Designing a nanobody against a bacterial nuclear transport factor 2 family protein

The site on this bacterial nuclear transport factor 2 family protein is largely polar. Carboxylates from its helices and loops lie among a few basic side chains and small hydrophobic patches. Such groups are well solvated, so a binder has to compensate for the water it displaces while keeping like charges apart.

Target sequence: MGGSYTMAFQDKTNELPSTIEAEQELRRINERWVAAVIGGDTATLDQLMADDCIFTYVLEGDDKTQFIRDIEAGDLKVDDLKRDNVEVRIYGSTGVLIALDTADWKYKGHYIKGHYRSMHVYSERDGIWQIVAIQSSPISMK

Starting nanobody (VHH): QVQLVESGGGLVQAEGSLRLSCLVSGDTFDNYVMGWYRQAPGKQREFVARISTTGRLDYADSVRGRFTISKDNSKKTLYLQMGSLQPEDTAVYYCRLARRRVYWGQGTQVTVSS

In silico complex, binder last:
């Protein structure tokens, strides 16, 4: 009796209405995050990213704290970020967003143009979704 | 390696005031988001107040206007000034530092008598 119910419950997580609402919320957070990054809006970034968020954008920049400090110091600036092919997956209180990025950015005086496969991980805590991890992998364009 | 020691809790009458302290050792103090959380018996831990790494302050609605979070970098100490205390503020209060890792103190009891 109980084992069959447990298996069926797990099989339905992707199709629940709460999954649809979570996906919509993650897409909203993502749009706000992209705009805030381009605008250097660290107040919005602080709200959207969890306090313990991991984000390796350079070898020596690997968390939210350093990310925000680099933006405020003028050491990191994202001039443009175009995010395509956005896919979202919801796994209960965890969500994953994957995208193809084209970015023009600067780090400590070095201008960089690149293409990236980017991943954001989100967690719902206390009824609020926030970004808990970001990783971007450079990819070659022909 | 980061250690947090709360102090300043105790028993206080309703409408009274209390100041909590959290002494931080073992790492650079100003690299963390710093905050206070509390847990009443039988309840989940809840957010009270935080200071972002850029100095932005946030408060739970239940304490806004009554509590003030602050820090002293030279003393490596986080504070929570609690005013207009009510019995509903009775809880164990924890300080929290967050960056890649999250550190919690052991907690200090605050009891507000009516």
């Amino acid at each position: 009796m109980g084992g069959s119910y447990t298996m069926a419950f797990q099989d339905k997580t992707n199709e629940l209405p709460s999954t649809i609402e979570a996906e919509q919320e993650l897409r909203r957070i993502n749009e706000r995050w992209v705009a805030a990054v381009i605008g250097g809006d660290t107040a919005t970034l602080d709200q959207l990213m969890a306090d313990d968020c991991i984000f390796t954008y350079v070898l020596e920049g690997d968390d939210k704290t350093q990310f925000i400090r680099d933006i405020e110091a003028g050491d990191l600036k994202v001039d443009d970020l175009k995010r395509d092919n956005v896919e979202v997956r919801i796994y209960g209180s965890t969500g994953v967003l994957i995208a193809l990025d084209t970015a023009d950015w600067k780090y400590k005086g070095h201008y960089i143009k690149g293409h990236y496969r980017s991943m954001h991980v989100y967690s719902e805590r206390d009824g609020i979704w926030q970004i808990v991890a970001i990783q971007s992998s450079p990819i070659s364009m022909k | 390696q980061v250690q947090l020691v709360e102090s300043g809790g105790g028993l206080v009458q309703a409408e009274g005031s209390l100041r909590l302290s959290c002494l931080v050792s073992g790492d650079t103090f100003d690299n963390y988001v710093m905050g206070w959380y509390r847990q009443a018996p039988g309840k989940q831990r809840e957010f009270v107040a935080r200071i972002s790494t850029t100095g932005r302050l946030d408060y739970a609605d239940s304490v806004r206007g009554r509590f003030t979070i602050s820090k002293d970098n030279s003393k490596k100490t986080l504070y929570l000034q609690m005013g207009s205390l009510q019995p509903e503020d009775t809880a164990v209060y924890y300080c929290r530092l967050a960056r890649r890792r999250v550190y919690w103190g052991q907690g200090t009891q605050v009891t507000v008598s009516s």

Residues are numbered sequentially along each chain, not by an antibody scheme. Each effect rests on a score given to a predicted interface, so structures and outcomes alike are computed, not measured. Each mutant is made from and compared with the baseline, the best design so far.

In the starting model, the binder's CDR1 hydrogen bonds to target Arg69. CDR2 faces the helical residues Ala43, Asp46, Thr65 and Glu72 of the target, while CDR3 lies along the target loops carrying Asp51, Asp52, Asp62 and Asp63.

R50I+T54N, in CDR2, gives a large predicted loss. In the baseline, binder Arg50 forms salt bridges with target Asp46 and Asp51, despite lying near target Lys64, and binder Thr54 rests against target Glu72. The mutant cannot be placed reliably. Isoleucine has no charge to offer the aspartates, which is a plausible cause, though the two edits are not separated.

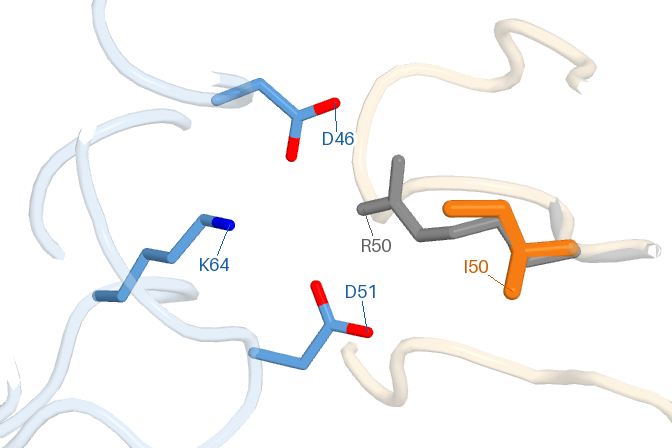
R50I laid onto the baseline pose near target Asp46, Asp51 and Lys64, with the old side chain gray, the new one orange and target residues blue. Throughout, dashed lines are the polar contacts of just the one model drawn; the text follows the consensus of the predictions, so the two can differ.

With S52K+T53G, the modelled interface deteriorates sharply. Binder Ser52 only grazes target Asp46 in the baseline, and its CDR2 neighbour Thr53 leans on target Thr65. No dependable binding geometry emerges for the mutant. Lysine might suit a nearby aspartate in charge yet be too long for the space, while glycine removes a packing side chain and may loosen the loop.

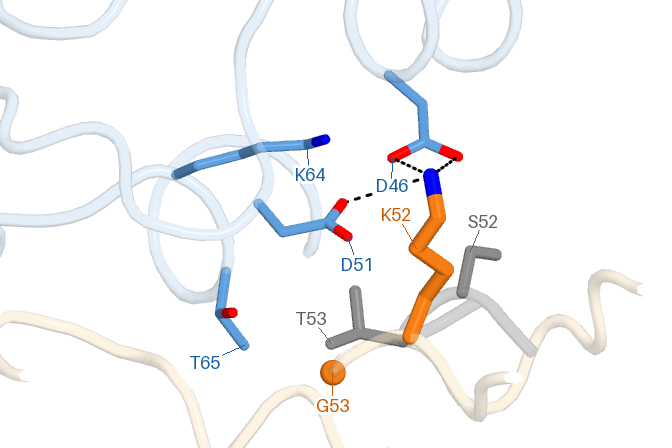
S52K+T53G with target Asp46, Asp51, Lys64 and Thr65.

S52G+R56K is inferior by the score. Binder Arg56 lies against target Ala43 and pairs with target Asp46, whereas Lys56 finds no lasting partner. Gly52, like the serine, hardly meets Asp46. Binder Thr53 and Thr54 pick up contacts with Asp46, and Thr53 also with target Ile68, but these evidently do not compensate. Positive charge alone may be insufficient at position 56.

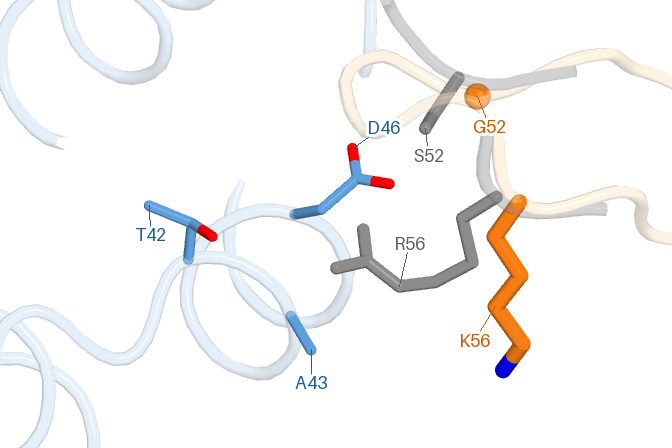
S52G+R56K with target Thr42, Ala43 and Asp46.

R50G+R99N brings a large predicted loss. Binder Arg99, in CDR3, normally lies across target Asp63 and Thr65 and forms a salt bridge with the aspartate. The mutant gives up this charge along with the one facing target Asp46 and Asp51, and its placement is uncertain. Poorer charge complementarity is a likely reason, with neither edit singled out.

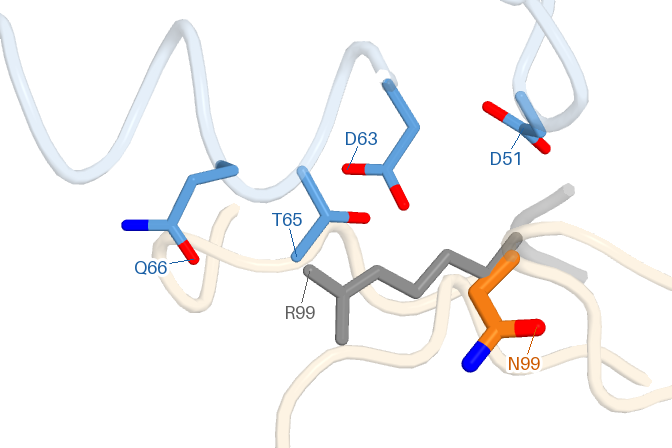
R99N laid onto the baseline pose, with target Asp51, Asp63, Thr65 and Gln66.

With V102F, the modelled interface improves. Binder Val102, in CDR3, touches target Asp52, and phenylalanine keeps that contact while extending to target Arg125. A broad aromatic ring can lie favorably against arginine, which may explain the gain. Elsewhere, binder Arg96 no longer sits close to the like charge of Arg125, and CDR2 gains a hydrogen bond to target Asp46 and packing against Thr42 and Ile68. V102F enters the baseline.

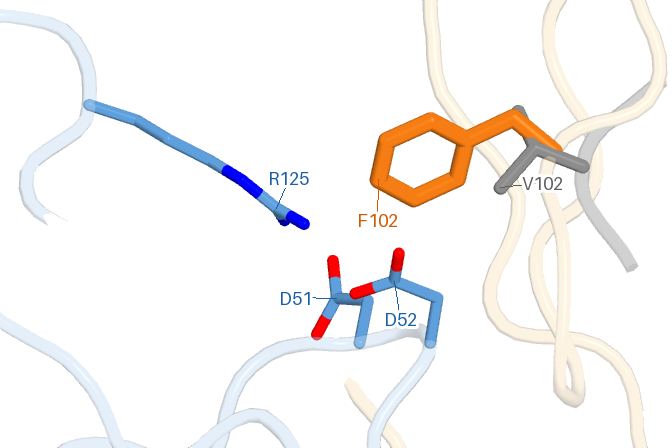
V102F with target Asp51, Asp52 and Arg125.

R99Y+R100W is far inferior by the score. In the baseline, binder Arg99 pairs with target Asp63. Binder Arg100 covers target Ile54, Asp62 and Asp63, engaging both the carboxylate and the backbone of Asp62. The aromatic replacements yield no trustworthy pose, suggesting that bulk cannot stand in for positive charge along this acidic loop.

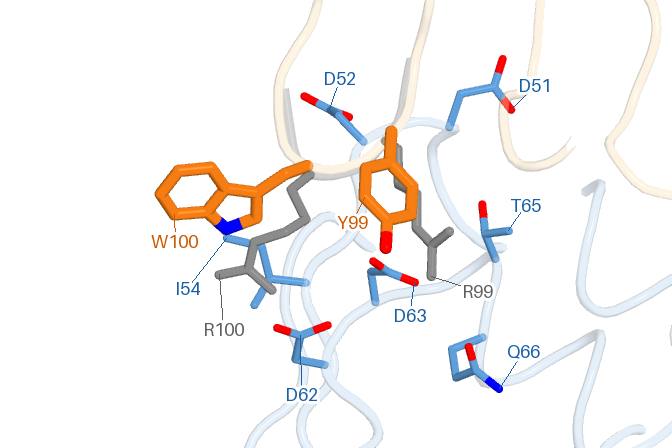
R99Y+R100W laid onto the baseline pose, with target Ile54, Asp62, Asp63 and Thr65.

For R99K+R100E, the predicted loss is large. The same CDR3 arginines are replaced, and again the complex is not confidently modelled. Lysine preserves the charge at 99, but glutamate at 100 would put an acid beside target Asp62 and Asp63. Repulsion is a reasonable inference, leaving open whether Lys99 alone would be tolerated.

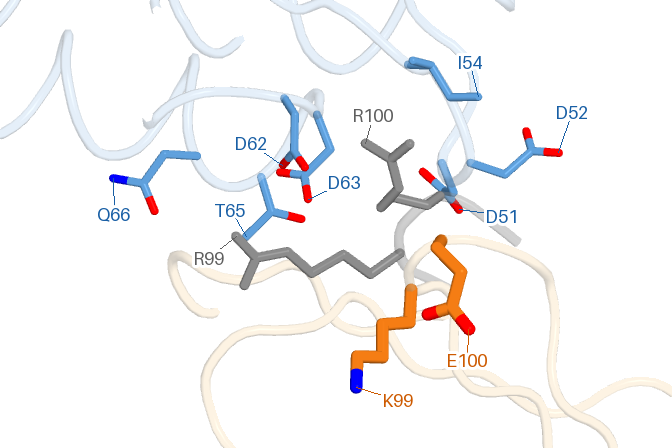
R99K+R100E laid onto the baseline pose, with target Ile54, Asp62, Asp63 and Thr65.

N31S+T54S produces a predicted gain. In CDR1, binder Asn31 hydrogen bonds to target Arg69, whereas Ser31 makes a backbone hydrogen bond to target Thr65. Binder Thr54, which rests on target Thr42 in this baseline, becomes a serine that hydrogen bonds to target Glu72. The contacts of binder Ser52 with target Asp46 and binder Thr53 with target Ile68 disappear. Smaller polar side chains may fit these helices more easily, but the credit belongs to the pair, and both edits are carried forward.

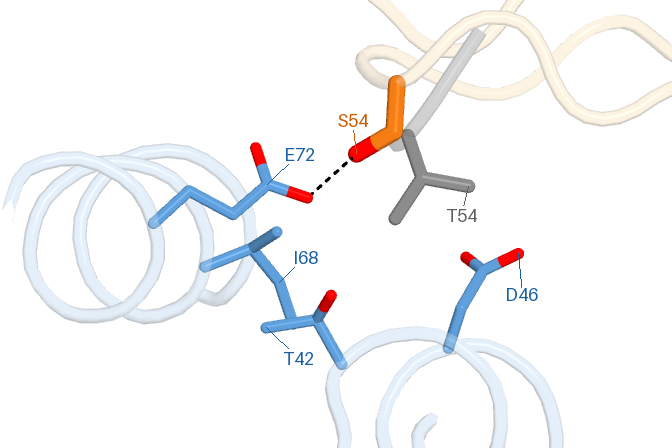
T54S with target Thr42, Asp46, Ile68 and Glu72.

R101K leaves the modelled interface essentially unchanged. Arginine and lysine at this CDR3 position both merely brush target Asp52, so the swap appears to have little to disturb. The baseline keeps Arg101.

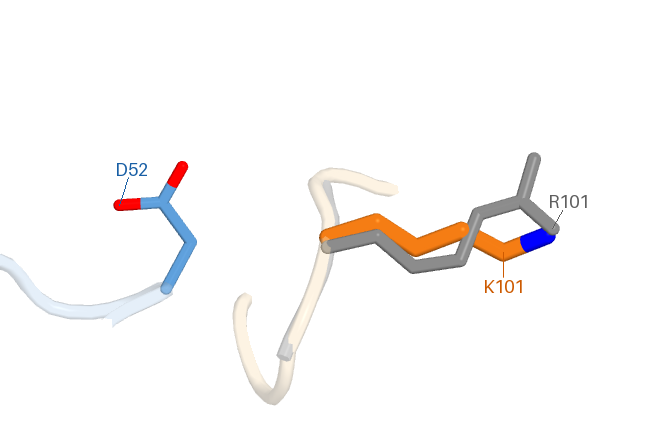
R101K with target Asp52.

T28N+D58S is superior by the score. Binder position 28, in CDR1, has no persistent contact with the target as either residue. Binder Asp58, in CDR2, sits near the like charge of target Asp46, and serine removes that pairing without adding a contact. Relief of repulsion is the likeliest explanation, although D58S is not tested alone. Both edits join the baseline.

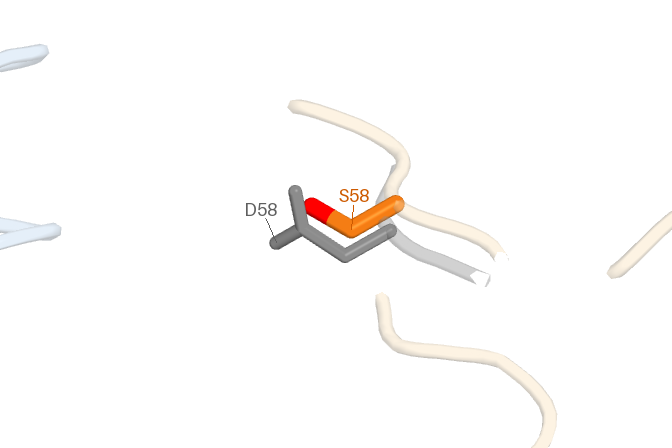
D58S, with no target residue near enough to be drawn.

T53L+A98W makes the modelled interface deteriorate greatly. Binder Thr53 sits against target Thr65, and binder Ala98, in CDR3, against target Asp51. The mutant has no reliable pose to inspect. Both replacements are larger and hydrophobic, so they may crowd the interface or shield polar groups without supplying partners.

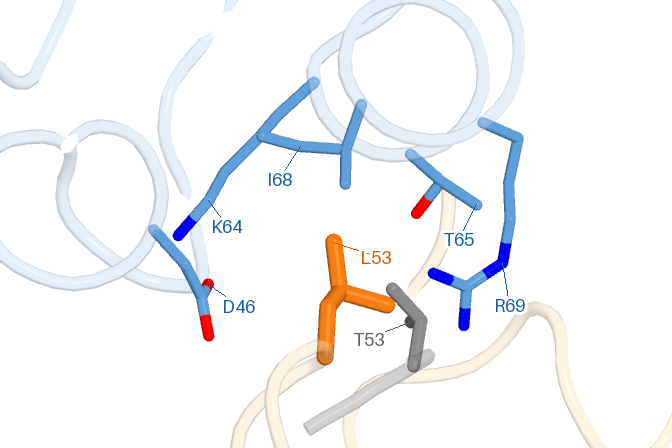
T53L with target Asp46, Lys64, Thr65, Ile68 and Arg69.

S31D+R56H results in a predicted loss. Binder Asp31 keeps the backbone hydrogen bond to target Thr65, packs against it and adds a salt bridge to target Arg69. Binder Arg56 by now pairs with target Glu72, and histidine loses that bridge while still touching target Ala43. Binder Thr53 also leaves Thr65. The cost of a shorter, mostly neutral residue at 56 may outweigh what Asp31 adds.

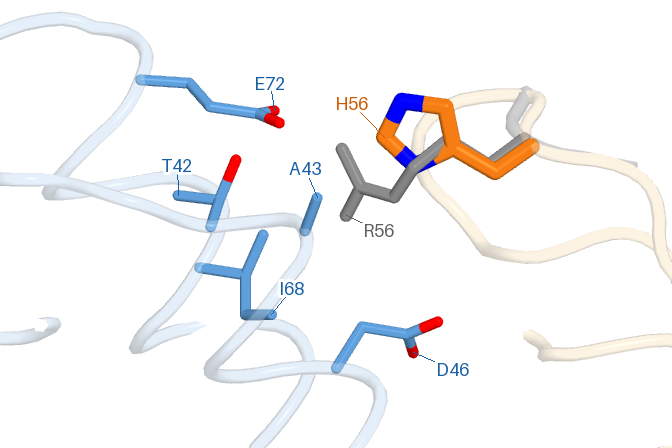
R56H with target Thr42, Ala43, Asp46, Ile68 and Glu72.

R99G+R100N is far inferior by the score. Neither replacement can reproduce the binder arginines' salt bridges to target Asp63 and Asp62, and glycine may make CDR3 more flexible. These remain chemical inferences, because the mutant's position on the target is unresolved.

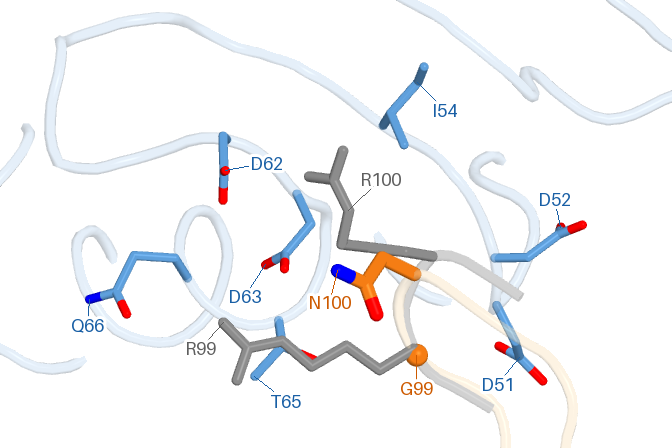
R99G+R100N laid onto the baseline pose, with target Ile54, Asp62, Asp63 and Thr65.

R100Y+R101Q gives a large predicted loss. Binder Tyr100 only skims target Asp52 and Asp63, giving up the arginine's packing against Ile54 and its salt bridge and hydrogen bond to Asp62. Binder Gln101 stays as peripheral as Arg101. In CDR2, Arg56 gains contact with target Thr42 and Thr53 loses target Thr65. The contacts point mainly to position 100, though the charge removed at 101 could also matter.

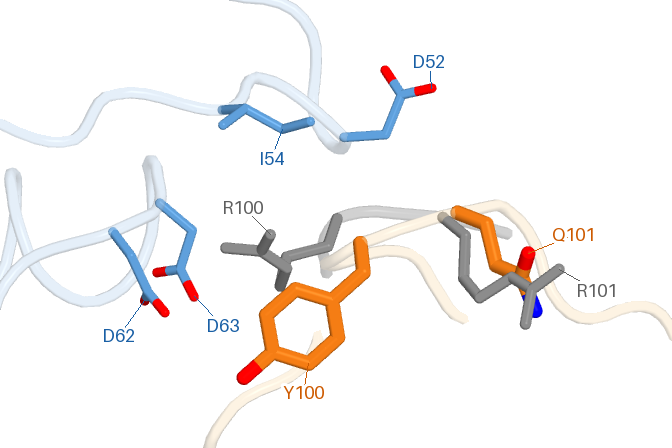
R100Y+R101Q with target Asp52, Ile54, Asp62 and Asp63.

With S31A+V33L, in CDR1, the modelled interface deteriorates severely. Binder Ala31 retains the backbone hydrogen bond to target Thr65. Binder Leu33 keeps the valine's contact with target Asp51 and reaches Lys64, while binder Asp30 gains a backbone hydrogen bond to target Arg69. These contacts do not explain the loss.

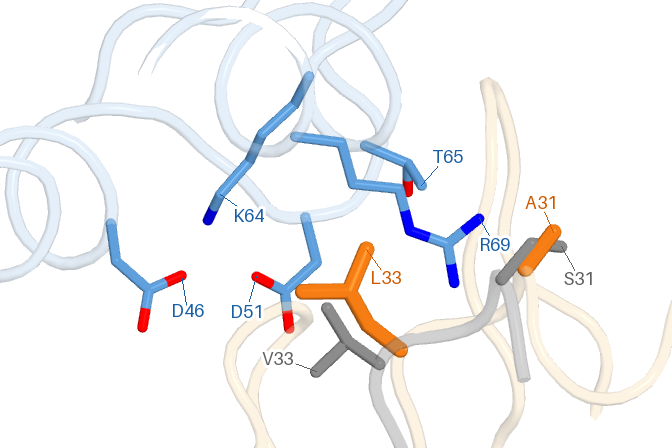
S31A+V33L with target Asp51, Lys64, Thr65 and Arg69.

S52Y+R56F is much inferior by the score. Binder Tyr52 presses on target Asp46, which serine scarcely reaches, but binder Arg50 loses its salt bridge to that residue. Binder Phe56 keeps none of the arginine's hold on target Ala43 and Glu72, and binder Thr53 parts from target Thr65. The rings seem to trade charge pairing for packing that poorly suits an acidic surface.

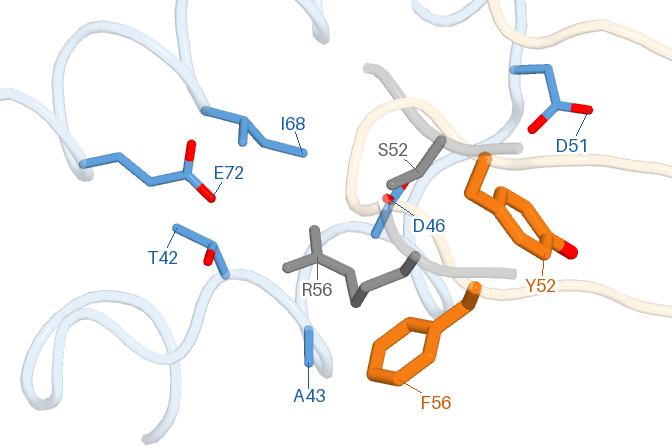
S52Y+R56F with target Ala43, Asp46, Asp51 and Glu72.

D30Q+F102R leads to a large predicted loss. Binder Asp30 forms a salt bridge with target Arg69 in this baseline, and glutamine leaves only a faint contact. Binder Arg102 gains a salt bridge to target Asp52, but puts positive charge beside target Arg125 in place of the ring's packing. Either the lost pairing or the new repulsion could be responsible.

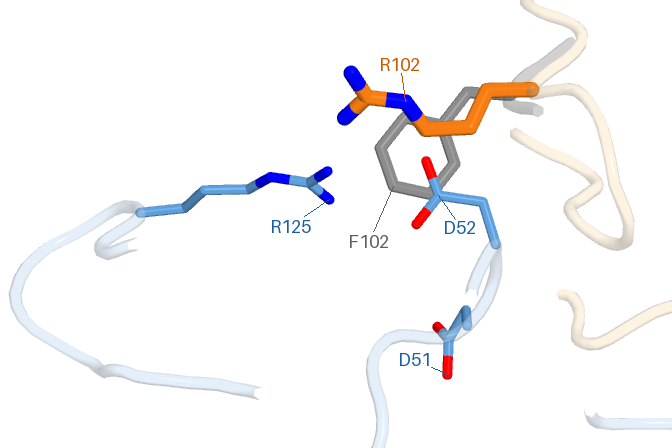
F102R with target Asp51, Asp52 and Arg125.

With R100T+F102M, the modelled interface deteriorates steeply. Binder Thr100 still touches target Asp63 but loses Ile54 and Asp62, and binder Met102 keeps target Asp52 but loses Arg125. Added packing by binder Arg56 on target Thr42 and binder Arg96 on target Asp51 does not make up the difference. Both edits shrink the CDR3 footprint, so both may contribute.

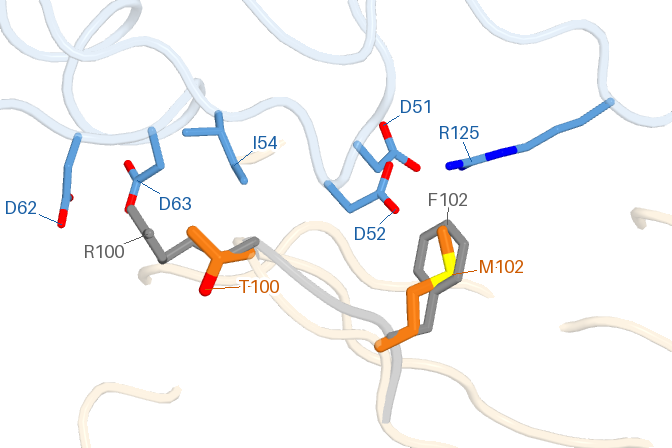
R100T+F102M with target Asp52, Ile54, Asp62, Asp63 and Arg125.

The best design overall carries T28N+N31S+T54S+D58S+V102F. It is far superior to the start by the score, and its interface is predicted with confidence.

Final sequence: QVQLVESGGGLVQAEGSLRLSCLVSGDNFDSYVMGWYRQAPGKQREFVARISTSGRLSYADSVRGRFTISKDNSKKTLYLQMGSLQPEDTAVYYCRLARRRFYWGQGTQVTVSS

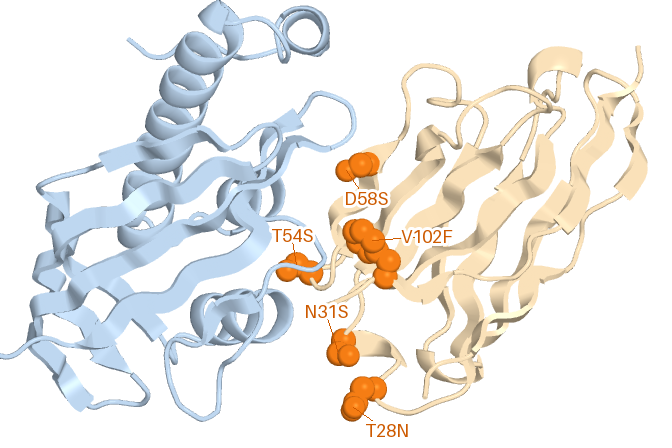
The final complex, with the target pale blue, the binder pale orange and side chains that differ from the start as orange spheres.

The predictions favor a binder that meets this target's carboxylates with arginines. Binder Arg50 pairs with target Asp46 and Asp51, Arg56 with target Glu72, Arg96 with target Asp51, Arg99 with target Asp63, and Arg100 with target Asp62. Every mutant replacing Arg50, Arg56, Arg99 or Arg100 is a predicted loss, although each contains two edits, and Arg96 is untested. The target's basic residues call for different partners: an aromatic ring at binder position 102 against target Arg125, the only gain traced to a single edit, and probably an acid at position 30 facing target Arg69.

Around these anchors, the predictions favor compact binder side chains, with serine at 31 and 54, a neutral residue at 58, and Val33, Ser52, Thr53 and Ala98 retained. They argue against adding bulk at those retained positions, exchanging interface arginines for aromatic or short residues, and placing like charges together, whether an acid near target Asp46 or Asp62 or a base beside target Arg125.